Editing a nanobody against a transposon-transfer assisting protein

The target is a transposon-transfer assisting protein from Bacillota: MRNVNLEENELTITAIFQQHTKEETIQTLKEALEVLEQEESDSENDEIIEIINSTVGKLQQIEDKYYYSLDLNYYLNNLEDDAYEA

The starting nanobody, numbered sequentially rather than by an antibody scheme, is: DVQLVESGGGLVQPGGSLRLSCAASGRTLIIYPMGWFRQAPGKEREFIGAIIWPSGRTYYAVSEKGRFTISRDNSKNTLYLQMNSLRPEDTAVYYCAANRVLSGRLSRDDADYWGQGTLVTVSS

Computed backbone of the complex, before any changes:
């Protein structure tokens, strides 16, 4: 059993890019990484690139059972208390 | 850096419709979330709804259920607010707002980027 410890910003990135499966989520992160790497370099993009790279690396090692037990919705904190998803 | 520019405001009759636009420029792939707020004269700025980039999932204030629709143009990095069945109490300055992907929730007191606002007046 591999116990991979995702940092809070990595959990947030995973939640934002989450798809139906872990493998789809990883692929979406890789696609975002390609887009960011083609843009002009600056400190903001470099920080996000580092986080995505670290996240992809950890997600590739994490066990599926552990991954699907994560409460990723907790890390989606972009809503007011009285908001609903459509 | 990121700049947000709203447009599409104006005068509309009660029961009418209006579509607002928010053009985002800069490093907008890292923008999460983007959303709409409004501020009527003498009132606090209030949340309307938001979209989660890049998934396109949308969230709305419960008070606005059914009248307003948020969408985006994937090719133009532009956020839209479609407002239907407008009422005089919808009169306000409408603001586009966004946070960086790691900055957390979008709220009236905690947004990284704001547009200048566009005035919507609903009157006979």
């Amino acid at each position: 059993m591999r116990n991979v410890n995702l940092e809070e910003n990595e959990l947030t990135i995973t939640a934002i890019f989450q798809q139906h499966t872990k493998e789809e989520t990883i692929q979406t992160l890789k696609e975002a990484l390609e887009v960011l790497e083609q843009e002009e370099s600056d400190s903001e993009n470099d920080e996000i690139i580092e986080i995505i790279n670290s996240t992809v690396g950890k997600l590739q090692q994490i066990e599926d059972k552990y991954y699907y037990s994560l409460d990723l919705n907790y890390y989606l904190n972009n809503l007011e208390d009285d908001a609903y998803e459509a | 850096d990121v700049q947000l520019v709203e447009s599409g405001g104006g005068l509309v009759q009660p029961g009418g419709s209006l579509r607002l636009s928010c053009a985002a420029s800069g490093r907008t792939l890292i923008i999460y979330p983007m959303g709409w707020f409004r501020q009527a004269p003498g009132k606090e700025r209030e949340f309307i709804g938001a979209i989660i980039w890049p998934s396109g999932r949308t969230y709305y204030a419960v008070s606005e259920k059914g009248r307003f629709t948020i969408s985006r143009d994937n090719s133009k990095n532009t956020l839209y607010l479609q407002m239907n069945s407008l009422r005089p109490e919808d009169t306000a300055v409408y603001y586009c707002a966004a946070n960086r992907v790691l900055s957390g929730r979008l709220s009236r007191d905690d947004a990284d980027y704001w547009g200048q606002g566009t005035l919507v007046t609903v009157s006979s």

All structures and binding outcomes here are computed predictions, not laboratory measurements.

The first mutant changes Ile31 to Thr in CDR1 and Pro54 to Ala in CDR2. Ile31 has no stable contact, while Pro54 rests against target Phe17. The pair is expected to enhance affinity and becomes the parent, the design that subsequent edits build on. Ala54 keeps its contact and Thr31 reaches target Phe17 and Leu36, so added hydrophobic packing may be responsible.

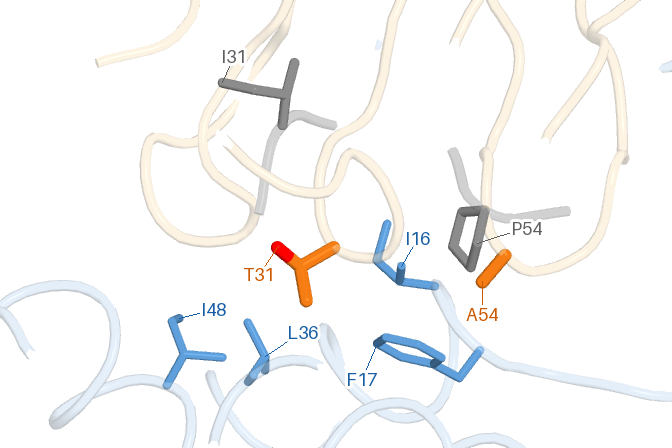
Ile31 to Thr and Pro54 to Ala, with old side chains gray, new ones orange, and target residues, including Phe17 and Leu36, blue. Throughout, dashed lines are the polar contacts of just the one model drawn; the text goes by what most predictions agree on, which may be fewer bonds.

Next come Ser55 to Asn in CDR2, and Val101 to Leu and Gly104 to Arg in CDR3. Ser55 grazes the target, Val101 meets its Ile13, Ile16 and Ile48, and Gly104 has no partner. Predicted affinity hardly moves, so the parent stays. Asn55 hydrogen-bonds to the target backbone, Leu101 keeps the same isoleucines, and Arg104 makes only glancing contact.

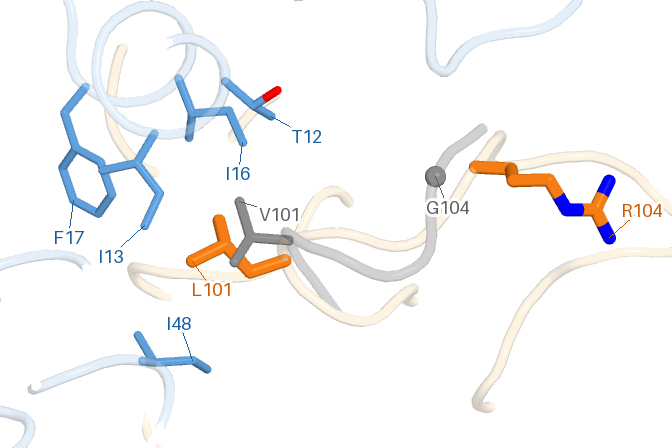
Val101 to Leu and Gly104 to Arg, with target Ile13, Ile16 and Ile48.

Arg57 to Ile in CDR2 accompanies Val101 to Pro. Arg57 hydrogen-bonds to target Gln18 and Asn73 and salt-bridges Glu85, while Val101 covers the isoleucine patch. This mutant is expected to reduce affinity. Ile57 cannot make those polar bonds, and Pro101 retains only target Ile48; either loss could matter.

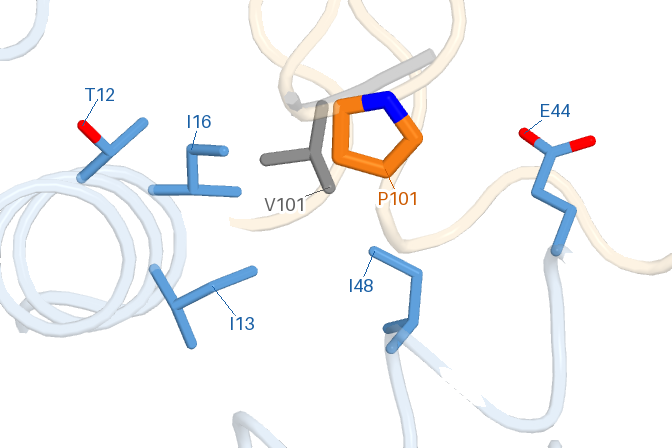
Val101 to Pro, with target Ile13, Ile16 and Ile48.

Arg27 to Ala in CDR1 joins Leu102 to Asp and Leu106 to Lys in CDR3. Arg27 pairs with target Asp42 and Glu44, Leu102 touches target Asn9, Ile48 and Ile51, and Leu106 is peripheral. Reduced affinity is expected. Ala27 loses the salt bridges, and Asp102 trades hydrophobic packing for probable repulsion from target Glu47.

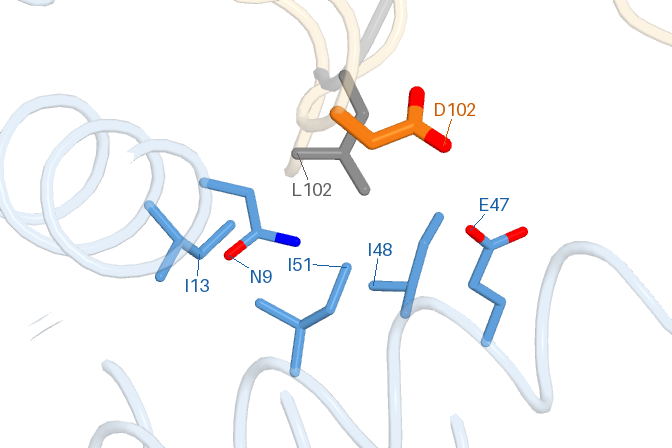
Leu102 to Asp, with target Glu47, Ile48 and Ile51.

Another mutant combines Arg27 to Thr with Ala50 to Glu and Ala54 to Val in CDR2. Arg27 holds its salt bridges, Ala50 brushes target Leu79, and Ala54 meets target Phe17. The combination is expected to reduce affinity. Thr27 hydrogen-bonds to target Glu39, Val54 adds target Thr28, and Glu50 finds no partner. Losing positive charge and adding negative charge probably suits this acidic target poorly.

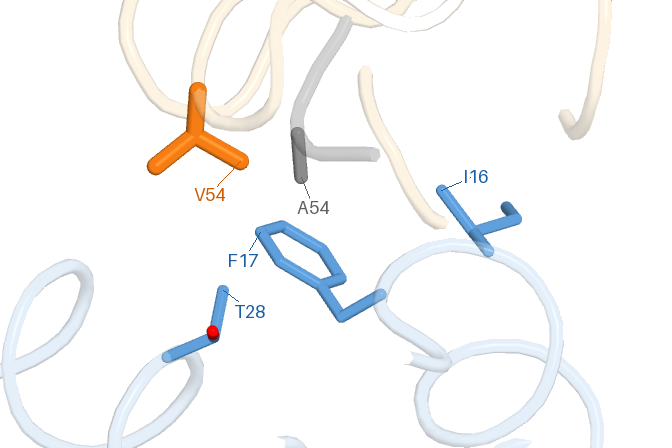
Ala54 to Val, with target Ile16, Phe17 and Thr28.

Ser55 to Asn returns, with Leu106 to Asn and Ser107 to Phe in CDR3. All three old residues only skim the target. Enhanced affinity is expected, and this becomes the parent. Asn55 hydrogen-bonds to the backbone of target Ile16 and Gln18, Asn106 bonds to target Glu80, and Phe107 has no lasting contact. The new bonds may help together, although Asn55 brought no net gain in its earlier combination.

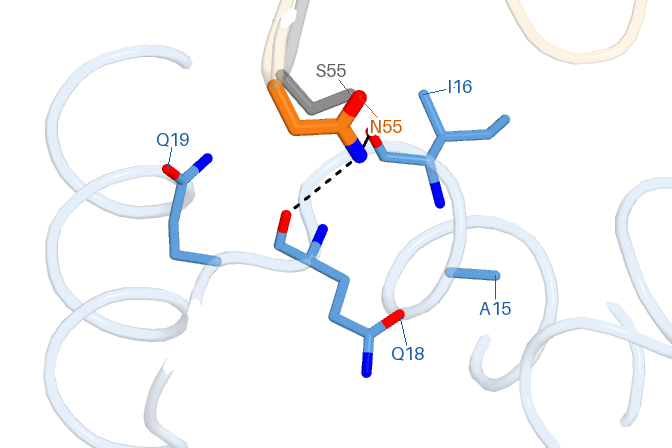
Ser55 to Asn, with target Ile16 and Gln18.

Tyr59 to Glu in CDR2 comes with Leu102 to Asn and Arg108 to Tyr in CDR3. Tyr59 lies against target Leu79, Tyr84 and Glu85, Leu102 now touches only lightly, and Arg108 salt-bridges target Asp82. These edits are expected to reduce affinity greatly. The complex cannot be modelled reliably, so new contacts are unknown, but lost packing and a more negative binder are plausible causes.

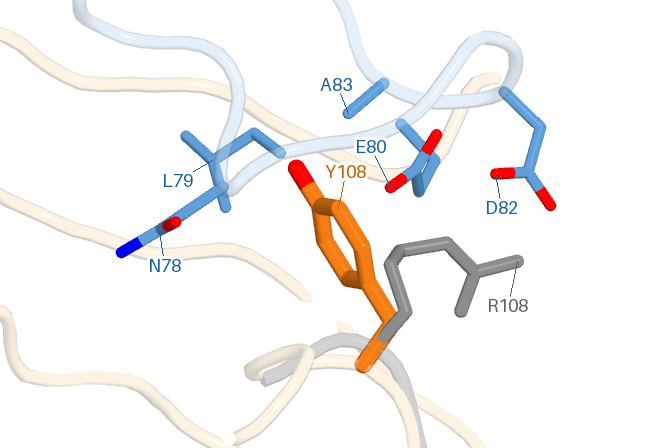
Arg108 to Tyr, laid onto the parent's pose, with target Glu80 and Asp82.

Pro33 to Thr in CDR1 is tried with Val101 to Leu and Asp109 to Glu in CDR3. Pro33 touches target Leu79, Val101 touches target Ile16, and Asp109 lacks a partner. The mutant is expected to enhance affinity and becomes the parent. Leu101 keeps its contact, while Thr33 and Glu109 make no stable ones, which explains little. The pose shifts, however, and may benefit from binder Arg27 reaching target Asp42 and binder Thr28 reaching target Val35 and Glu39.

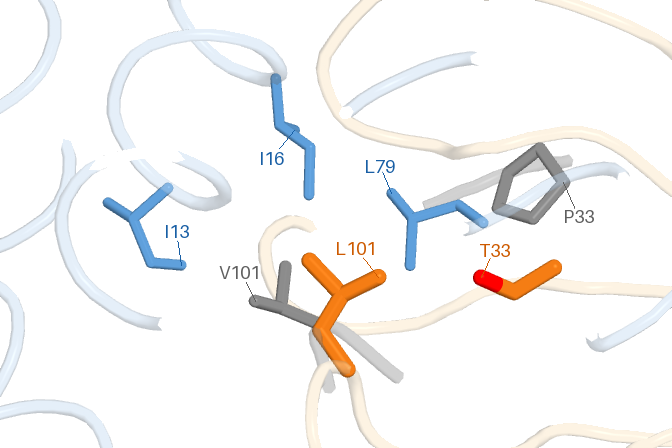
Pro33 to Thr and Val101 to Leu, with target Ile16 and Leu79.

The next edits are Thr28 to Ala in CDR1 and Asn106 to His. Binder Thr28 contacts target Val35 and Glu39, while Asn106 now only grazes the target. Affinity is expected to hold steady. Ala28 loses packing but keeps the backbone hydrogen bond to Glu39, suggesting that this side chain is dispensable.

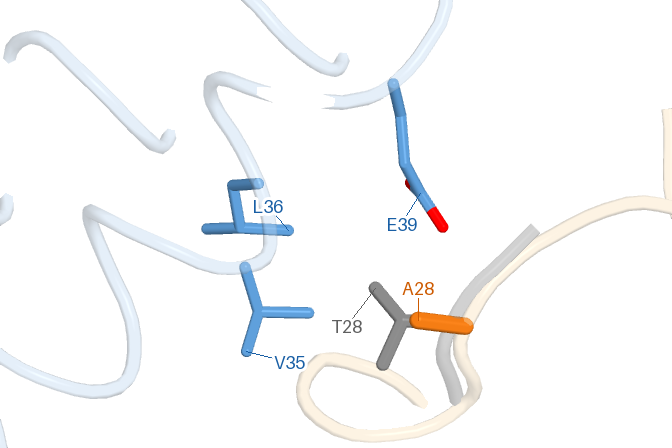
Binder Thr28 to Ala, with target Val35 and Glu39.

Thr31 to Val, Asn55 to Ser and Arg108 to Lys follow. Thr31 touches target Leu36 and Ile48; Asn55 bonds to the target backbone at Ile16, and Arg108 at Ala83 and Tyr84. The prediction is reduced affinity. Val31 preserves its contacts, but Ser55 loses its bond and Lys108 moves to target Asn78, Leu79 and Asp82 in a shifted pose. Disrupting the original backbone bonds may be the cost.

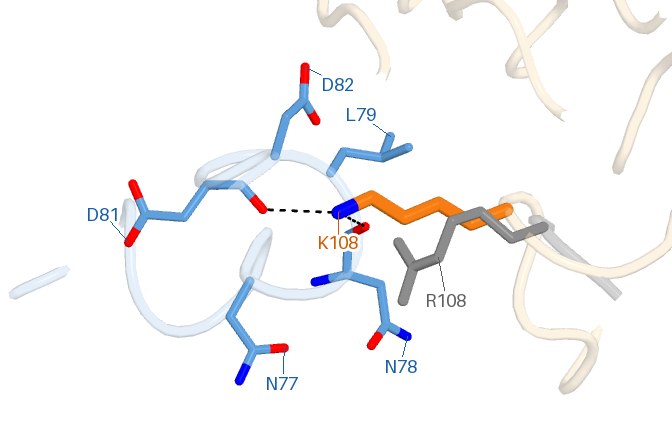
Arg108 to Lys, with the parent laid onto the new pose, beside target Asn78, Leu79 and Asp82.

Ile30 to Tyr in CDR1 joins Leu101 to Trp and Asn106 to Ile. Ile30 meets target Ala32 and Val35, Leu101 meets target Ile16, and Asn106 is marginal. Little change in affinity is expected. The pose shifts, with Tyr30 reaching target Phe17 and both Trp101 and Ile106 reaching target Leu76. Losses elsewhere, including Arg57's bond to target Asn77, may offset this packing.

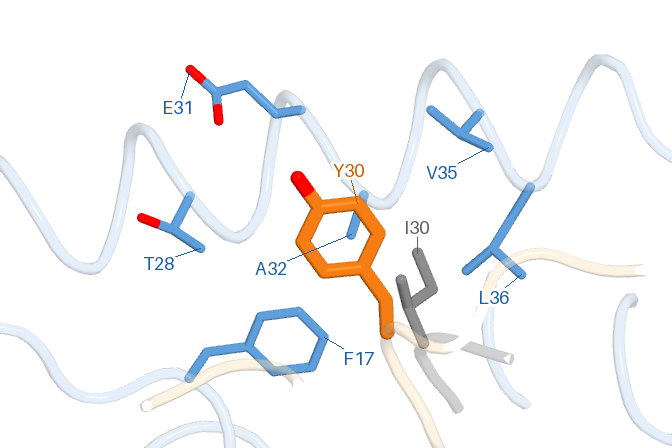
Ile30 to Tyr, with target Phe17, Ala32 and Val35.

In CDR3, Phe107 to His and Tyr113 to Phe replace residues that brush target Asp82 and Glu44, respectively. Predicted affinity stays level. Neither replacement engages the target, so both positions probably contribute little directly.

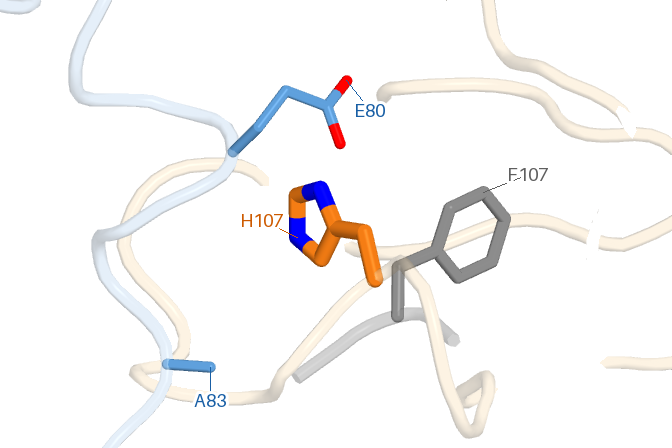
Phe107 to His, with target Glu80 and Ala83.

Also in CDR3, Asn99 to Gly accompanies Arg108 to Glu. Asn99 has no regular partner, whereas Arg108 lies along target Ala83, Tyr84 and Glu85. Affinity is expected to remain similar. Glu108 loses the backbone bonds and merely skims this acidic stretch. The contacts do not explain this tolerance, which cautions against blaming position 108 for earlier losses.

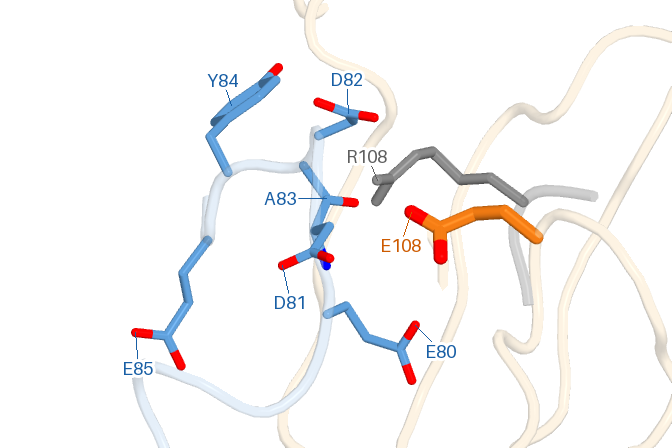
Arg108 to Glu, with target Glu80 through Glu85.

Thr28 to Tyr, Tyr59 to Met and Arg108 to His come together. Binder Thr28 touches target Val35 and Glu39, Tyr59 covers target Glu80, Ala83 and Tyr84, and Arg108 holds the neighboring backbone. This set is expected to reduce affinity. In a shifted pose, Tyr28 keeps its backbone bond, His108 meets target Asp81, and Met59 retains only target Glu80. Losing the ring at 59 is a plausible, though unisolated, cause.

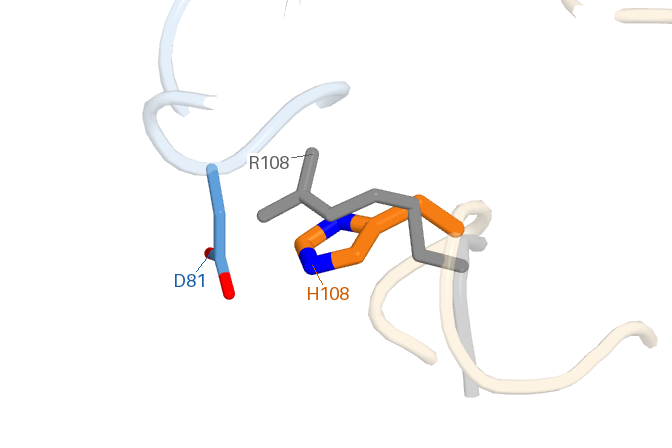
Arg108 to His, with the parent laid onto the new pose, beside target Asp81.

Ile30 to Val is combined with Arg57 to Ser and Leu102 to Phe. Ile30 touches target Ala32 and Val35, Arg57 salt-bridges target Glu80, and Leu102 nestles among target residues including Ile13, Ile48 and Ile51. No appreciable change in affinity is predicted. Val30 and Phe102 maintain hydrophobic contacts and Ser57 hydrogen-bonds to Glu80, apparently adequate substitutes.

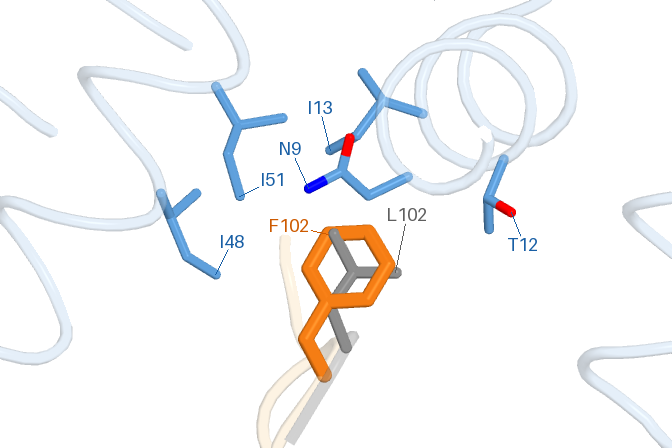
Leu102 to Phe, with target Ile13, Ile48 and Ile51.

Ala54 to His, Asn106 to His and Arg108 to Leu alter residues that respectively touch target Phe17, graze target Asp82 and bond to the target backbone. Expected affinity is essentially unchanged. His54 adds target Ile16 and His106 settles against Asp82, perhaps balancing Leu108's lost bonds.

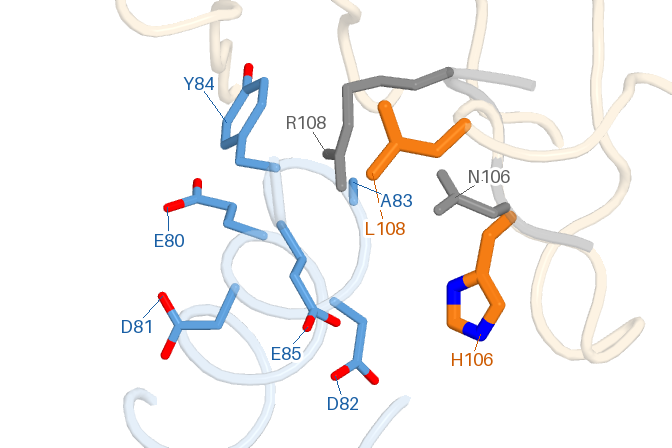
Arg108 to Leu and Asn106 to His, with target Glu80 through Glu85.

The best design is therefore the eighth mutant, carrying Ile31 to Thr, Pro33 to Thr, Pro54 to Ala, Ser55 to Asn, Val101 to Leu, Leu106 to Asn, Ser107 to Phe and Asp109 to Glu. Together these are expected to enhance affinity greatly over the start, with moderate confidence in the modelled interface.

Its sequence is: DVQLVESGGGLVQPGGSLRLSCAASGRTLITYTMGWFRQAPGKEREFIGAIIWANGRTYYAVSEKGRFTISRDNSKNTLYLQMNSLRPEDTAVYYCAANRLLSGRNFREDADYWGQGTLVTVSS

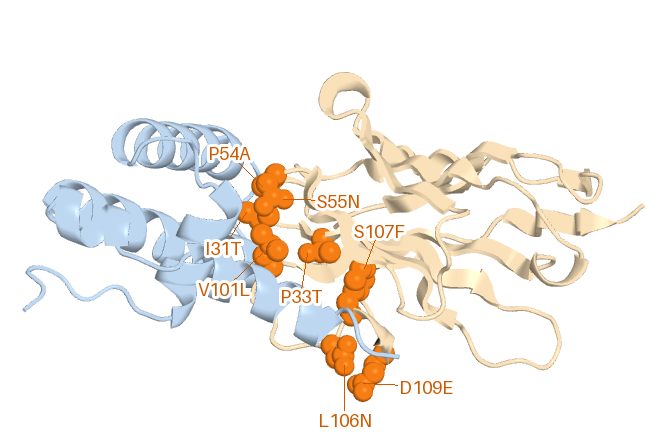
The final complex, with the target pale blue, the binder pale orange, and side chains differing from the start as orange spheres.

The predictions favor hydrophobic side chains at binder positions 101 and 102, against the target's helical isoleucines, although extra bulk brings no evident gain. They also favor modest side chains, Thr31 and Ala54, against target Leu36 and Phe17, and Asn55 for bonding to the target backbone. Around this packing, binder Arg27 and the unedited Arg100 pair with target Asp42 and Glu47, while binder Tyr59 lays its ring along the target's tail. Binder positions 106 to 108 appear more permissive.

Because edits always came in groups, these assignments remain inferences. With that caution, the predictions argue against removing Arg27 or Tyr59, placing proline at 101, making 102 polar, or adding acidic side chains at 50, 59 or 102.